Student: The target is an STY0301 family protein from the Telluria group: MRANLMLAAVLTAQSHAADVDQLNCPPSVPITMAPEGVSALQEWRVEGSRVLYLNSATPIAGPPEQHGDLAEYTSRRGKNTWSYTYNLQRDFPDGKWLECGYGTHNQLTLSRRMPDAIKACTFLYKRGEKAGQFDVKIDCR

The starting minibinder is: MAVRILSPYPDGDKAVTYEEDDGEEVTEVHRYYPDDPESVDERVRRQAERVAEELGLPVVDDD

Folding the sequences together gives this model.
Amino acid sequence: MRANLMLAAVLTAQSHAADVDQLNCPPSVPITMAPEGVSALQEWRVEGSRVLYLNSATPIAGPPEQHGDLAEYTSRRGKNTWSYTYNLQRDFPDGKWLECGYGTHNQLTLSRRMPDAIKACTFLYKRGEKAGQFDVKIDCR
Amino acid sequence: MAVRILSPYPDGDKAVTYEEDDGEEVTEVHRYYPDDPESVDERVRRQAERVAEELGLPVVDDD
Repeated sequence: MRANLMLAAVLTAQSHAADVDQLNCPPSVPITMAPEGVSALQEWRVEGSRVLYLNSATPIAGPPEQHGDLAEYTSRRGKNTWSYTYNLQRDFPDGKWLECGYGTHNQLTLSRRMPDAIKACTFLYKRGEKAGQFDVKIDCR
Repeated sequence: MAVRILSPYPDGDKAVTYEEDDGEEVTEVHRYYPDDPESVDERVRRQAERVAEELGLPVVDDD
């Protein structure tokens, strides 16, 4: 917890549980992958991924069905990290949403609505412990 | 060092790039809007000049 002098006080449990947890992407998603039309593939053995790892996190305009990708951001590239900062002060009539992408091609996304009062978010990336995994820290204000 | 204006995107978007004192490379992406009364060229020039003044650097337009 950043700036946590107040967390030593009675307020610790009340202030951080909901907002922090709501703005994190799960680091991985368990999946079941199977082709459609398996009967046409009877002579073949099928093996698919059972987990996809976090690949990206970004804010979007409206729910994922609207495909409201945000084109304007500031990227920063340091030695071992990189980040993207989005200005979210504009009007978002269908809300501001967090979209978490999984798999090396973002084959699956998880999305949830963010608080409407958020004015900016920074998404800070570093490589995770597993190949193809990124750790993304989300800091909104 | 310089604050650079780049046109690396086929859709007319522009970028302003520069390096901060700690070596961090920064890129700001500015979207082209065909109906915008202020052109993206005007917006990126203004932003690049603001950053250049803050950093004490020249502006270079790679167009």

Tutor: All structures and changes in binding here come from prediction, not measurement.

Student: What happens with E25T and E28Y in the binder?

Tutor: The mutant is predicted to bind more weakly, with no reliable placement on the target. In the starting design, Glu25 makes a backbone hydrogen bond with target Arg77, and Glu28 rests against target Thr74. Tyrosine may be too bulky there, but the two effects cannot be separated.

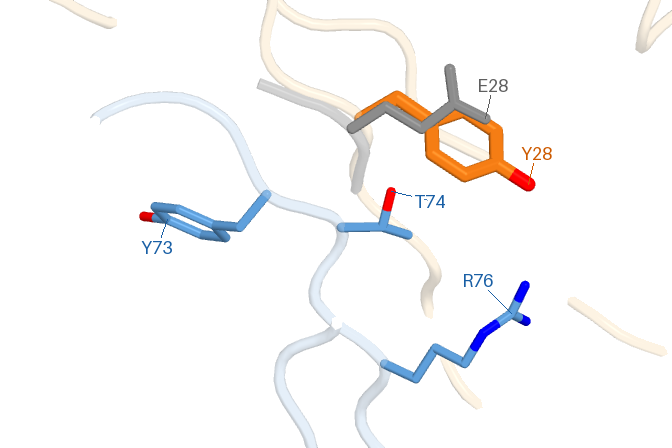
E28Y overlaid on the earlier pose near target Tyr73, Thr74 and Arg76, with the old side chain gray, the new one orange and target residues blue. Only one of the repeated predictions is pictured each time, with dashes for its possible hydrogen bonds; only those that persist from model to model count as bonds in the text.

Student: What about E20P, E25D and V29A?

Tutor: The predicted effect is negative, and the pose is again uncertain. Proline gives up Glu20's salt bridge with target Arg76 and suits a strand poorly. Alanine offers less surface than Val29, which lies against target Tyr73. Either could contribute, as could Asp25.

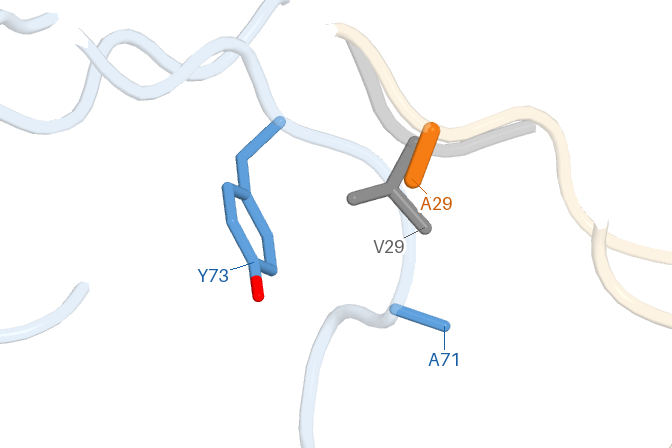
V29A overlaid on the earlier pose, with target Ala71 and Tyr73.

Student: And E24D, T27Y and Y33R?

Tutor: They are predicted to destabilize the complex, leaving no dependable pose. Originally, Glu24 forms a salt bridge with target Arg76, Thr27 pairs backbones with target Ser75, and Tyr33 hydrogen-bonds to target Arg90. Arginine at 33 might repel Arg90, though that is only an inference.

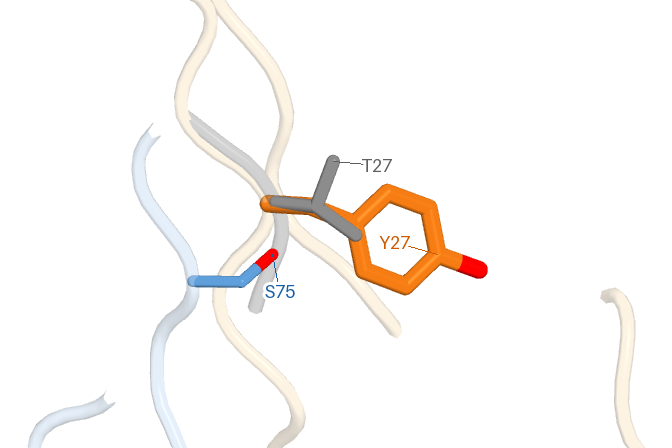
T27Y beside target Ser75.

Student: How does E24R do with E28Y?

Tutor: Weaker binding is predicted, without a trustworthy arrangement. Arg24 puts a positive charge where glutamate paired with target Arg76, so repulsion is plausible. Tyr28 remains a suspect too.

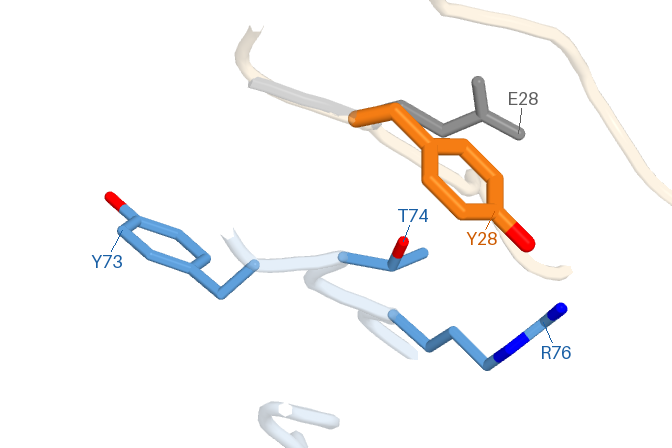
E28Y overlaid on the earlier pose, with target Tyr73, Thr74 and Arg76.

Student: What do E25Q, T27N and V29M do?

Tutor: Their predicted effect is negative, and the binder finds no clear position. All three sit in its third strand, whose backbone pairs with target Arg77, Ser75 and Tyr73. Asparagine favors strands less than threonine does, which might loosen that pairing. The starting design is still the running best.

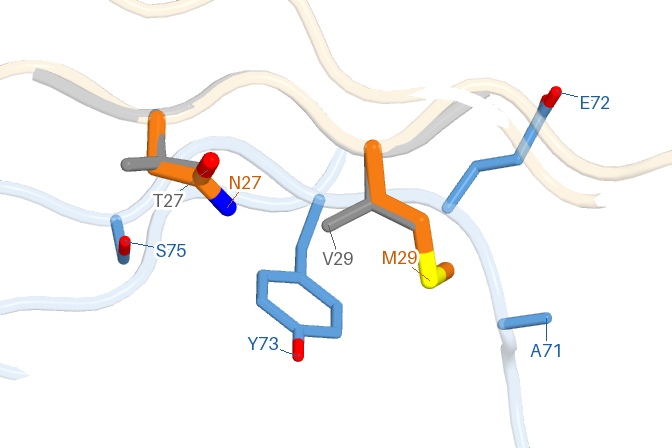
V29M and T27N overlaid on the earlier pose, with target Ala71, Glu72, Tyr73 and Ser75.

Student: And V29M with R31Q?

Tutor: This pair is predicted to stabilize the complex and becomes the running best. Like valine, Met29 lies against target Tyr73 and bonds to its backbone. Like arginine, Gln31 touches target Ala71 and Glu72, with a backbone hydrogen bond to the latter. Methionine may fit the aromatic ring better, but the unchanged contacts cannot explain the gain or assign it to either edit.

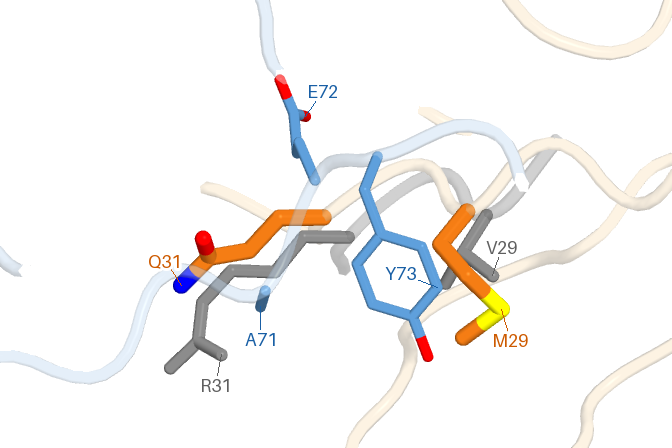
R31Q and V29M with target Ala71, Glu72 and Tyr73.

Student: What if E24P and E28D are added to that?

Tutor: The mutant is predicted to bind more weakly. Pro24 loses the salt bridge and only grazes target Arg76, Arg77 and Gly78. Asp28 stays against target Thr74 and gains a hydrogen bond to it, which apparently does not compensate.

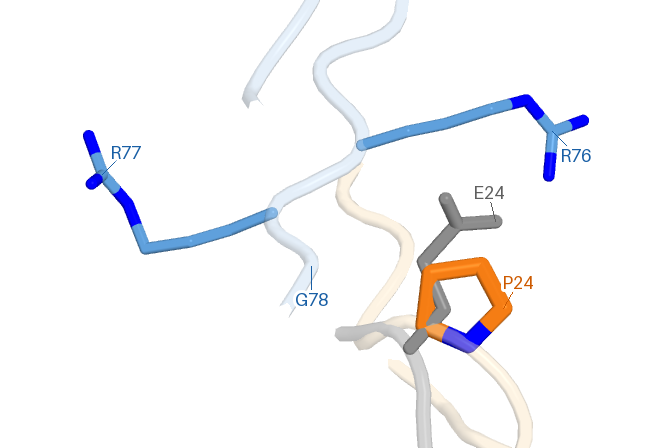
E24P with target Arg76, Arg77 and Gly78.

Student: How about E24N and E28R?

Tutor: They are predicted to destabilize the complex severely, and no convincing pose remains. Asn24 cannot form a salt bridge with target Arg76, while Arg28 brings a long, positive side chain next to target Thr74. The shift toward positive charge probably suits this arginine-bearing strand badly.

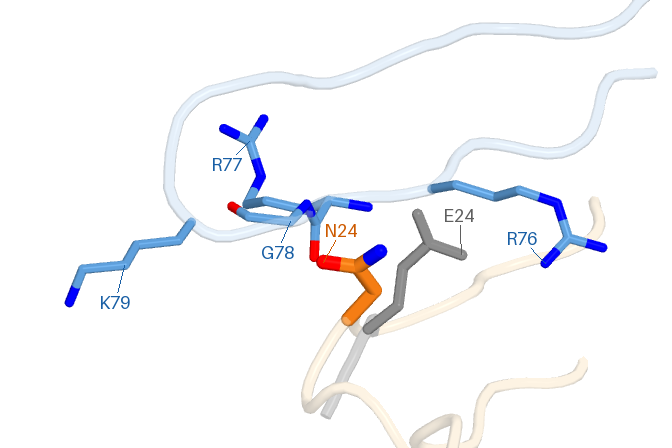
E24N overlaid on the earlier pose, with target Arg76, Arg77, Gly78 and Lys79.

Student: What comes of E20N, Y33E and R43Q?

Tutor: Much weaker binding is predicted, with the placement in doubt. In the running best, Arg43 on the binder's first helix forms a salt bridge with target Glu72, and Tyr33 brushes that same residue. The edits remove the positive partner and add an acid nearby, a likely source of repulsion. Asn20 also removes a negative charge near target Arg76.

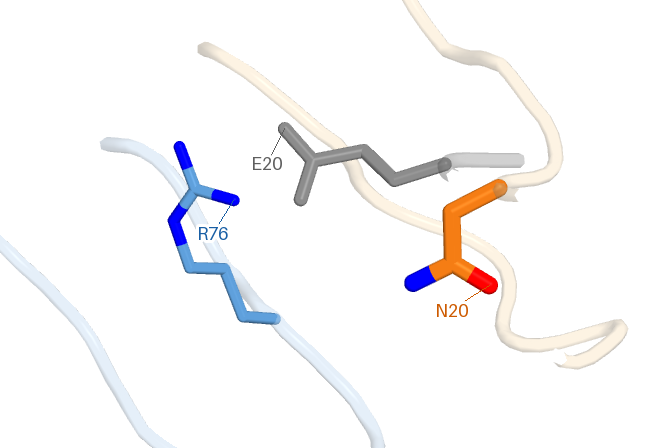
E20N overlaid on the earlier pose, with target Arg76.

Student: And T27I with H30T?

Tutor: The predicted effect is strongly negative, with no reliable pose. Thr27 pairs with target Ser75 through its backbone, and His30 only skims target Glu72. Both replacements normally suit strands, so these contacts leave the large loss unexplained.

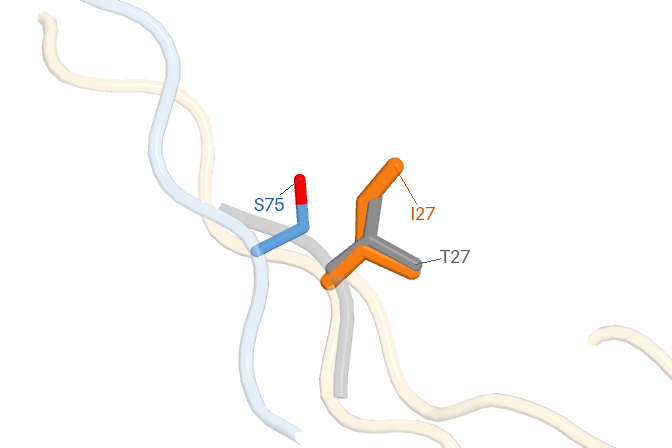
T27I beside target Ser75.

Student: What about E20P, V26A and Q31E?

Tutor: This mutant is predicted to bind far more weakly and has no well-defined position. Alanine shrinks the surface that Val26 presents to target Arg76, Glu31 places an acid beside target Glu72, and proline may distort the second strand. Any of these could matter.

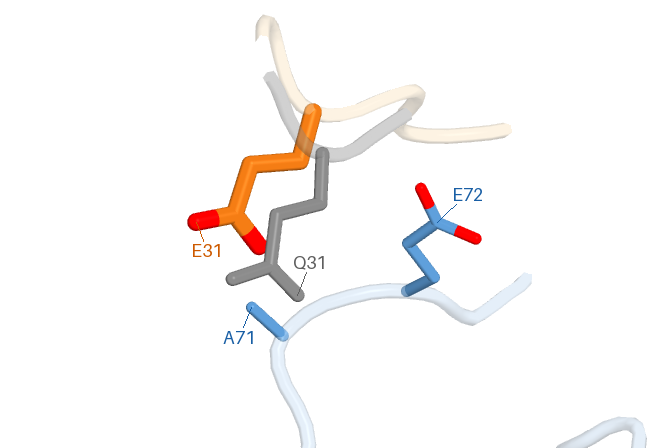
Q31E with target Ala71 and Glu72.

Student: What does V40I do alone?

Tutor: It is predicted to bind more tightly, so Ile40 joins Met29 and Gln31 in the running best. Neither valine nor isoleucine at this helix position keeps a consistent contact with the target. The extra carbon might improve the binder's own packing, but the interface offers no explanation.

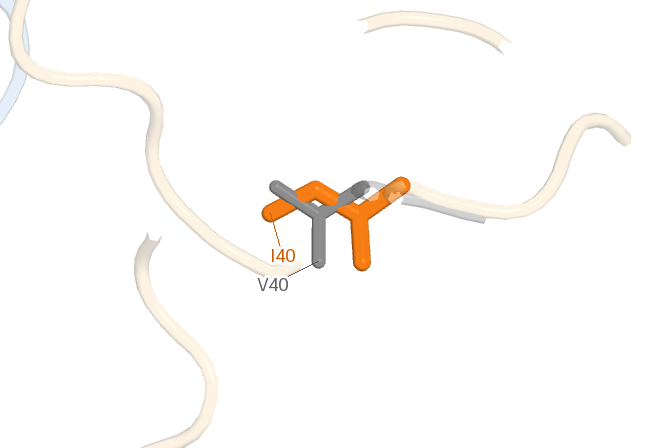
V40I, with no target residue close enough to be drawn.

Student: And E20M?

Tutor: Predicted binding is about the same, so the edit is not kept. Glu20 by now only brushes target Arg76, and Met20 has no lasting target contact. Binder Glu24 also loses its salt bridge with Arg76, at no evident cost.

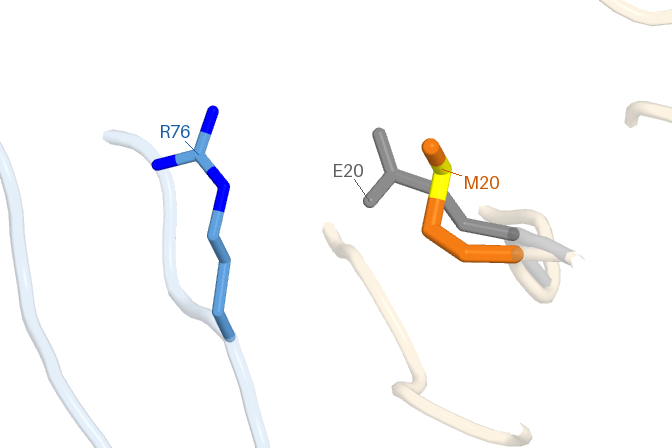
E20M with target Arg76.

Student: How do E24D, E25I and E28Q fare?

Tutor: The predicted effect is neutral, and the running best stands. Asp24 keeps both the packing and the salt bridge with target Arg76, and Ile25 keeps the backbone bond with target Arg77. Gln28 makes only glancing contact with target Tyr73 and Thr74, where glutamate rested on Thr74.

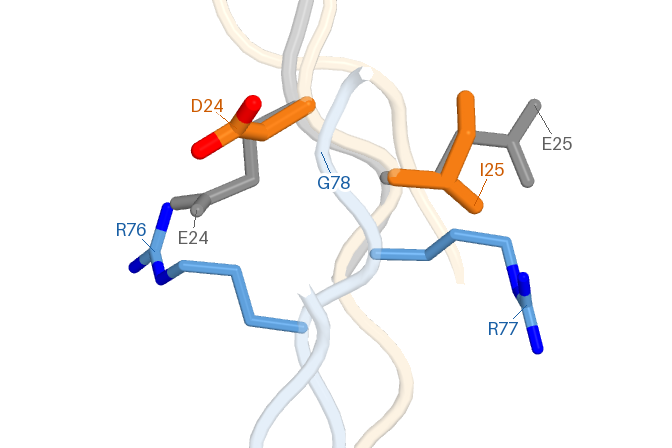
E24D and E25I with target Arg76, Arg77 and Gly78.

Student: What about D13E, E25D and E28S?

Tutor: They are predicted to destabilize the complex. Glu13 grazes target Ala71 as aspartate did, Asp25 retains the backbone bond with target Arg77, and Ser28 adds a hydrogen bond to target Thr74. Target Arg90 gains packing from binder Tyr33 and a salt bridge with binder Asp36, but also sits close to binder Arg43. That repulsion, or aspartate's poor fit in strands, may outweigh the new contacts.

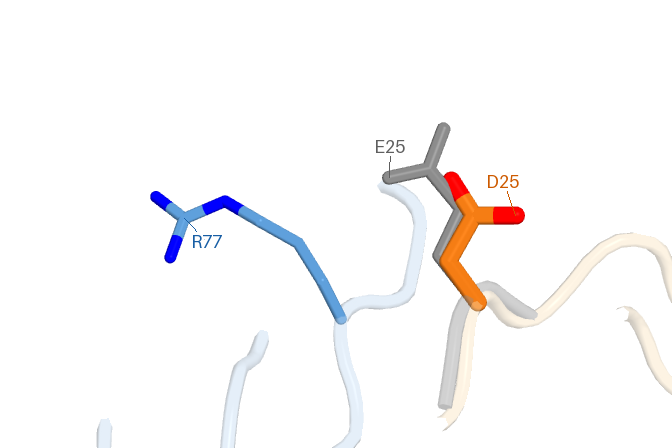
E25D beside target Arg77.

Student: What does E25I do by itself?

Tutor: Predicted binding is essentially unchanged, and the edit is left out. The bond to target Arg77 uses the backbone, so isoleucine makes it just as glutamate does. Neighboring binder Glu24 stops packing against target Arg76.

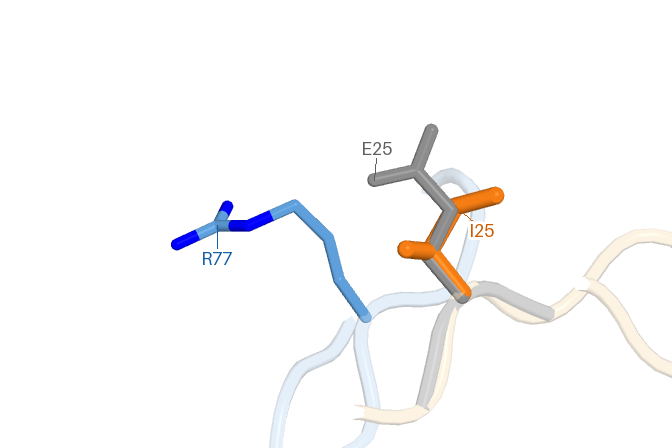
E25I beside target Arg77.

Student: And E24D by itself?

Tutor: Its predicted effect is also neutral, so the running best stays. The shorter Asp24 still lies against target Arg76 but loses the salt bridge. That particular bridge therefore seems dispensable, at least while the acid remains nearby.

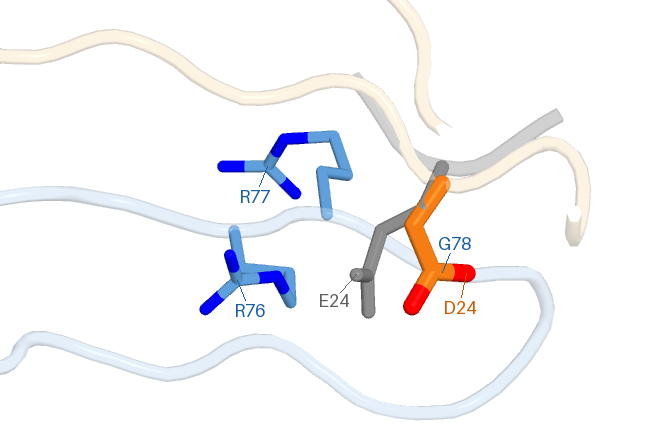
E24D with target Arg76, Arg77 and Gly78.

Student: What happens with E20M, E24D and E25I together?

Tutor: The combination is predicted to stabilize the complex and becomes the running best. Asp24 keeps the salt bridge with target Arg76 and now packs against Arg77 as well. Ile25 holds its backbone bond, Met20 lightly touches Arg76, and the unedited binder Asp22 gains a second salt bridge to Arg76. Each edit alone is neutral, so the gain appears cooperative, perhaps because the loop settles differently around that arginine.

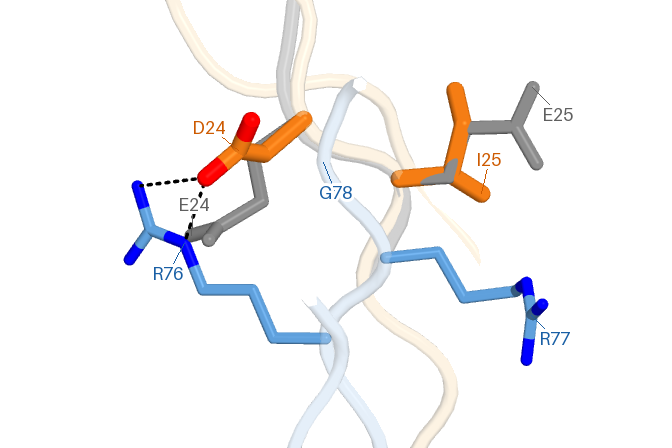
E24D and E25I with target Arg76, Arg77 and Gly78.

Student: Which design is best overall?

Tutor: That one, carrying E20M, E24D, E25I, V29M, R31Q and V40I. It is predicted to bind far more tightly than the start, with a confidently modelled interface. Its sequence is: MAVRILSPYPDGDKAVTYEMDDGDIVTEMHQYYPDDPESIDERVRRQAERVAEELGLPVVDDD

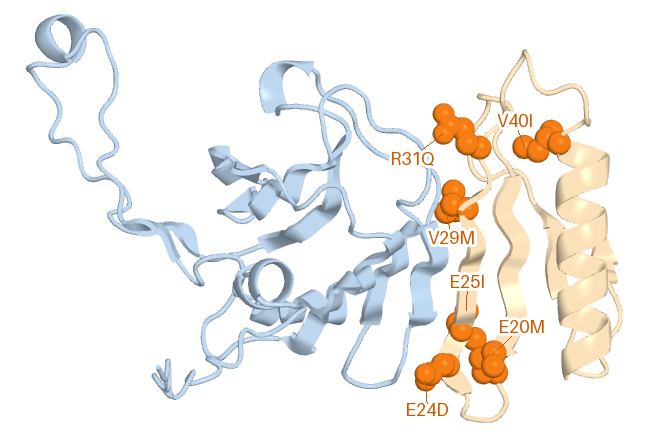
The whole final complex, with the target pale blue, the binder pale orange and side chains that differ from the start as orange spheres.

Student: So what does this target want from a binder?

Tutor: The predictions favor strand pairing, with binder positions 25, 27 and 29 bonding to the backbone of target Arg77, Ser75 and Tyr73. The preferred design has strand-friendly isoleucine at 25, threonine at 27, and hydrophobic methionine at 29 against Tyr73.

They also favor complementary charge at both ends. Target Arg76 is met by binder acids at 22 and 24, with Val26 packed against it. Target Glu72 is met by binder Arg43, with uncharged Gln31 and aromatic Tyr33 alongside. Away from the interface, isoleucine is preferred to valine at binder position 40.

On the binder, the predictions argue against proline at 20 or 24, a non-acidic residue at 24, aspartate at 25, replacing Thr27, tyrosine or arginine at 28, alanine at 26 or 29, and new acids near target Glu72. These warnings are tentative, because each comes from mutants carrying several edits.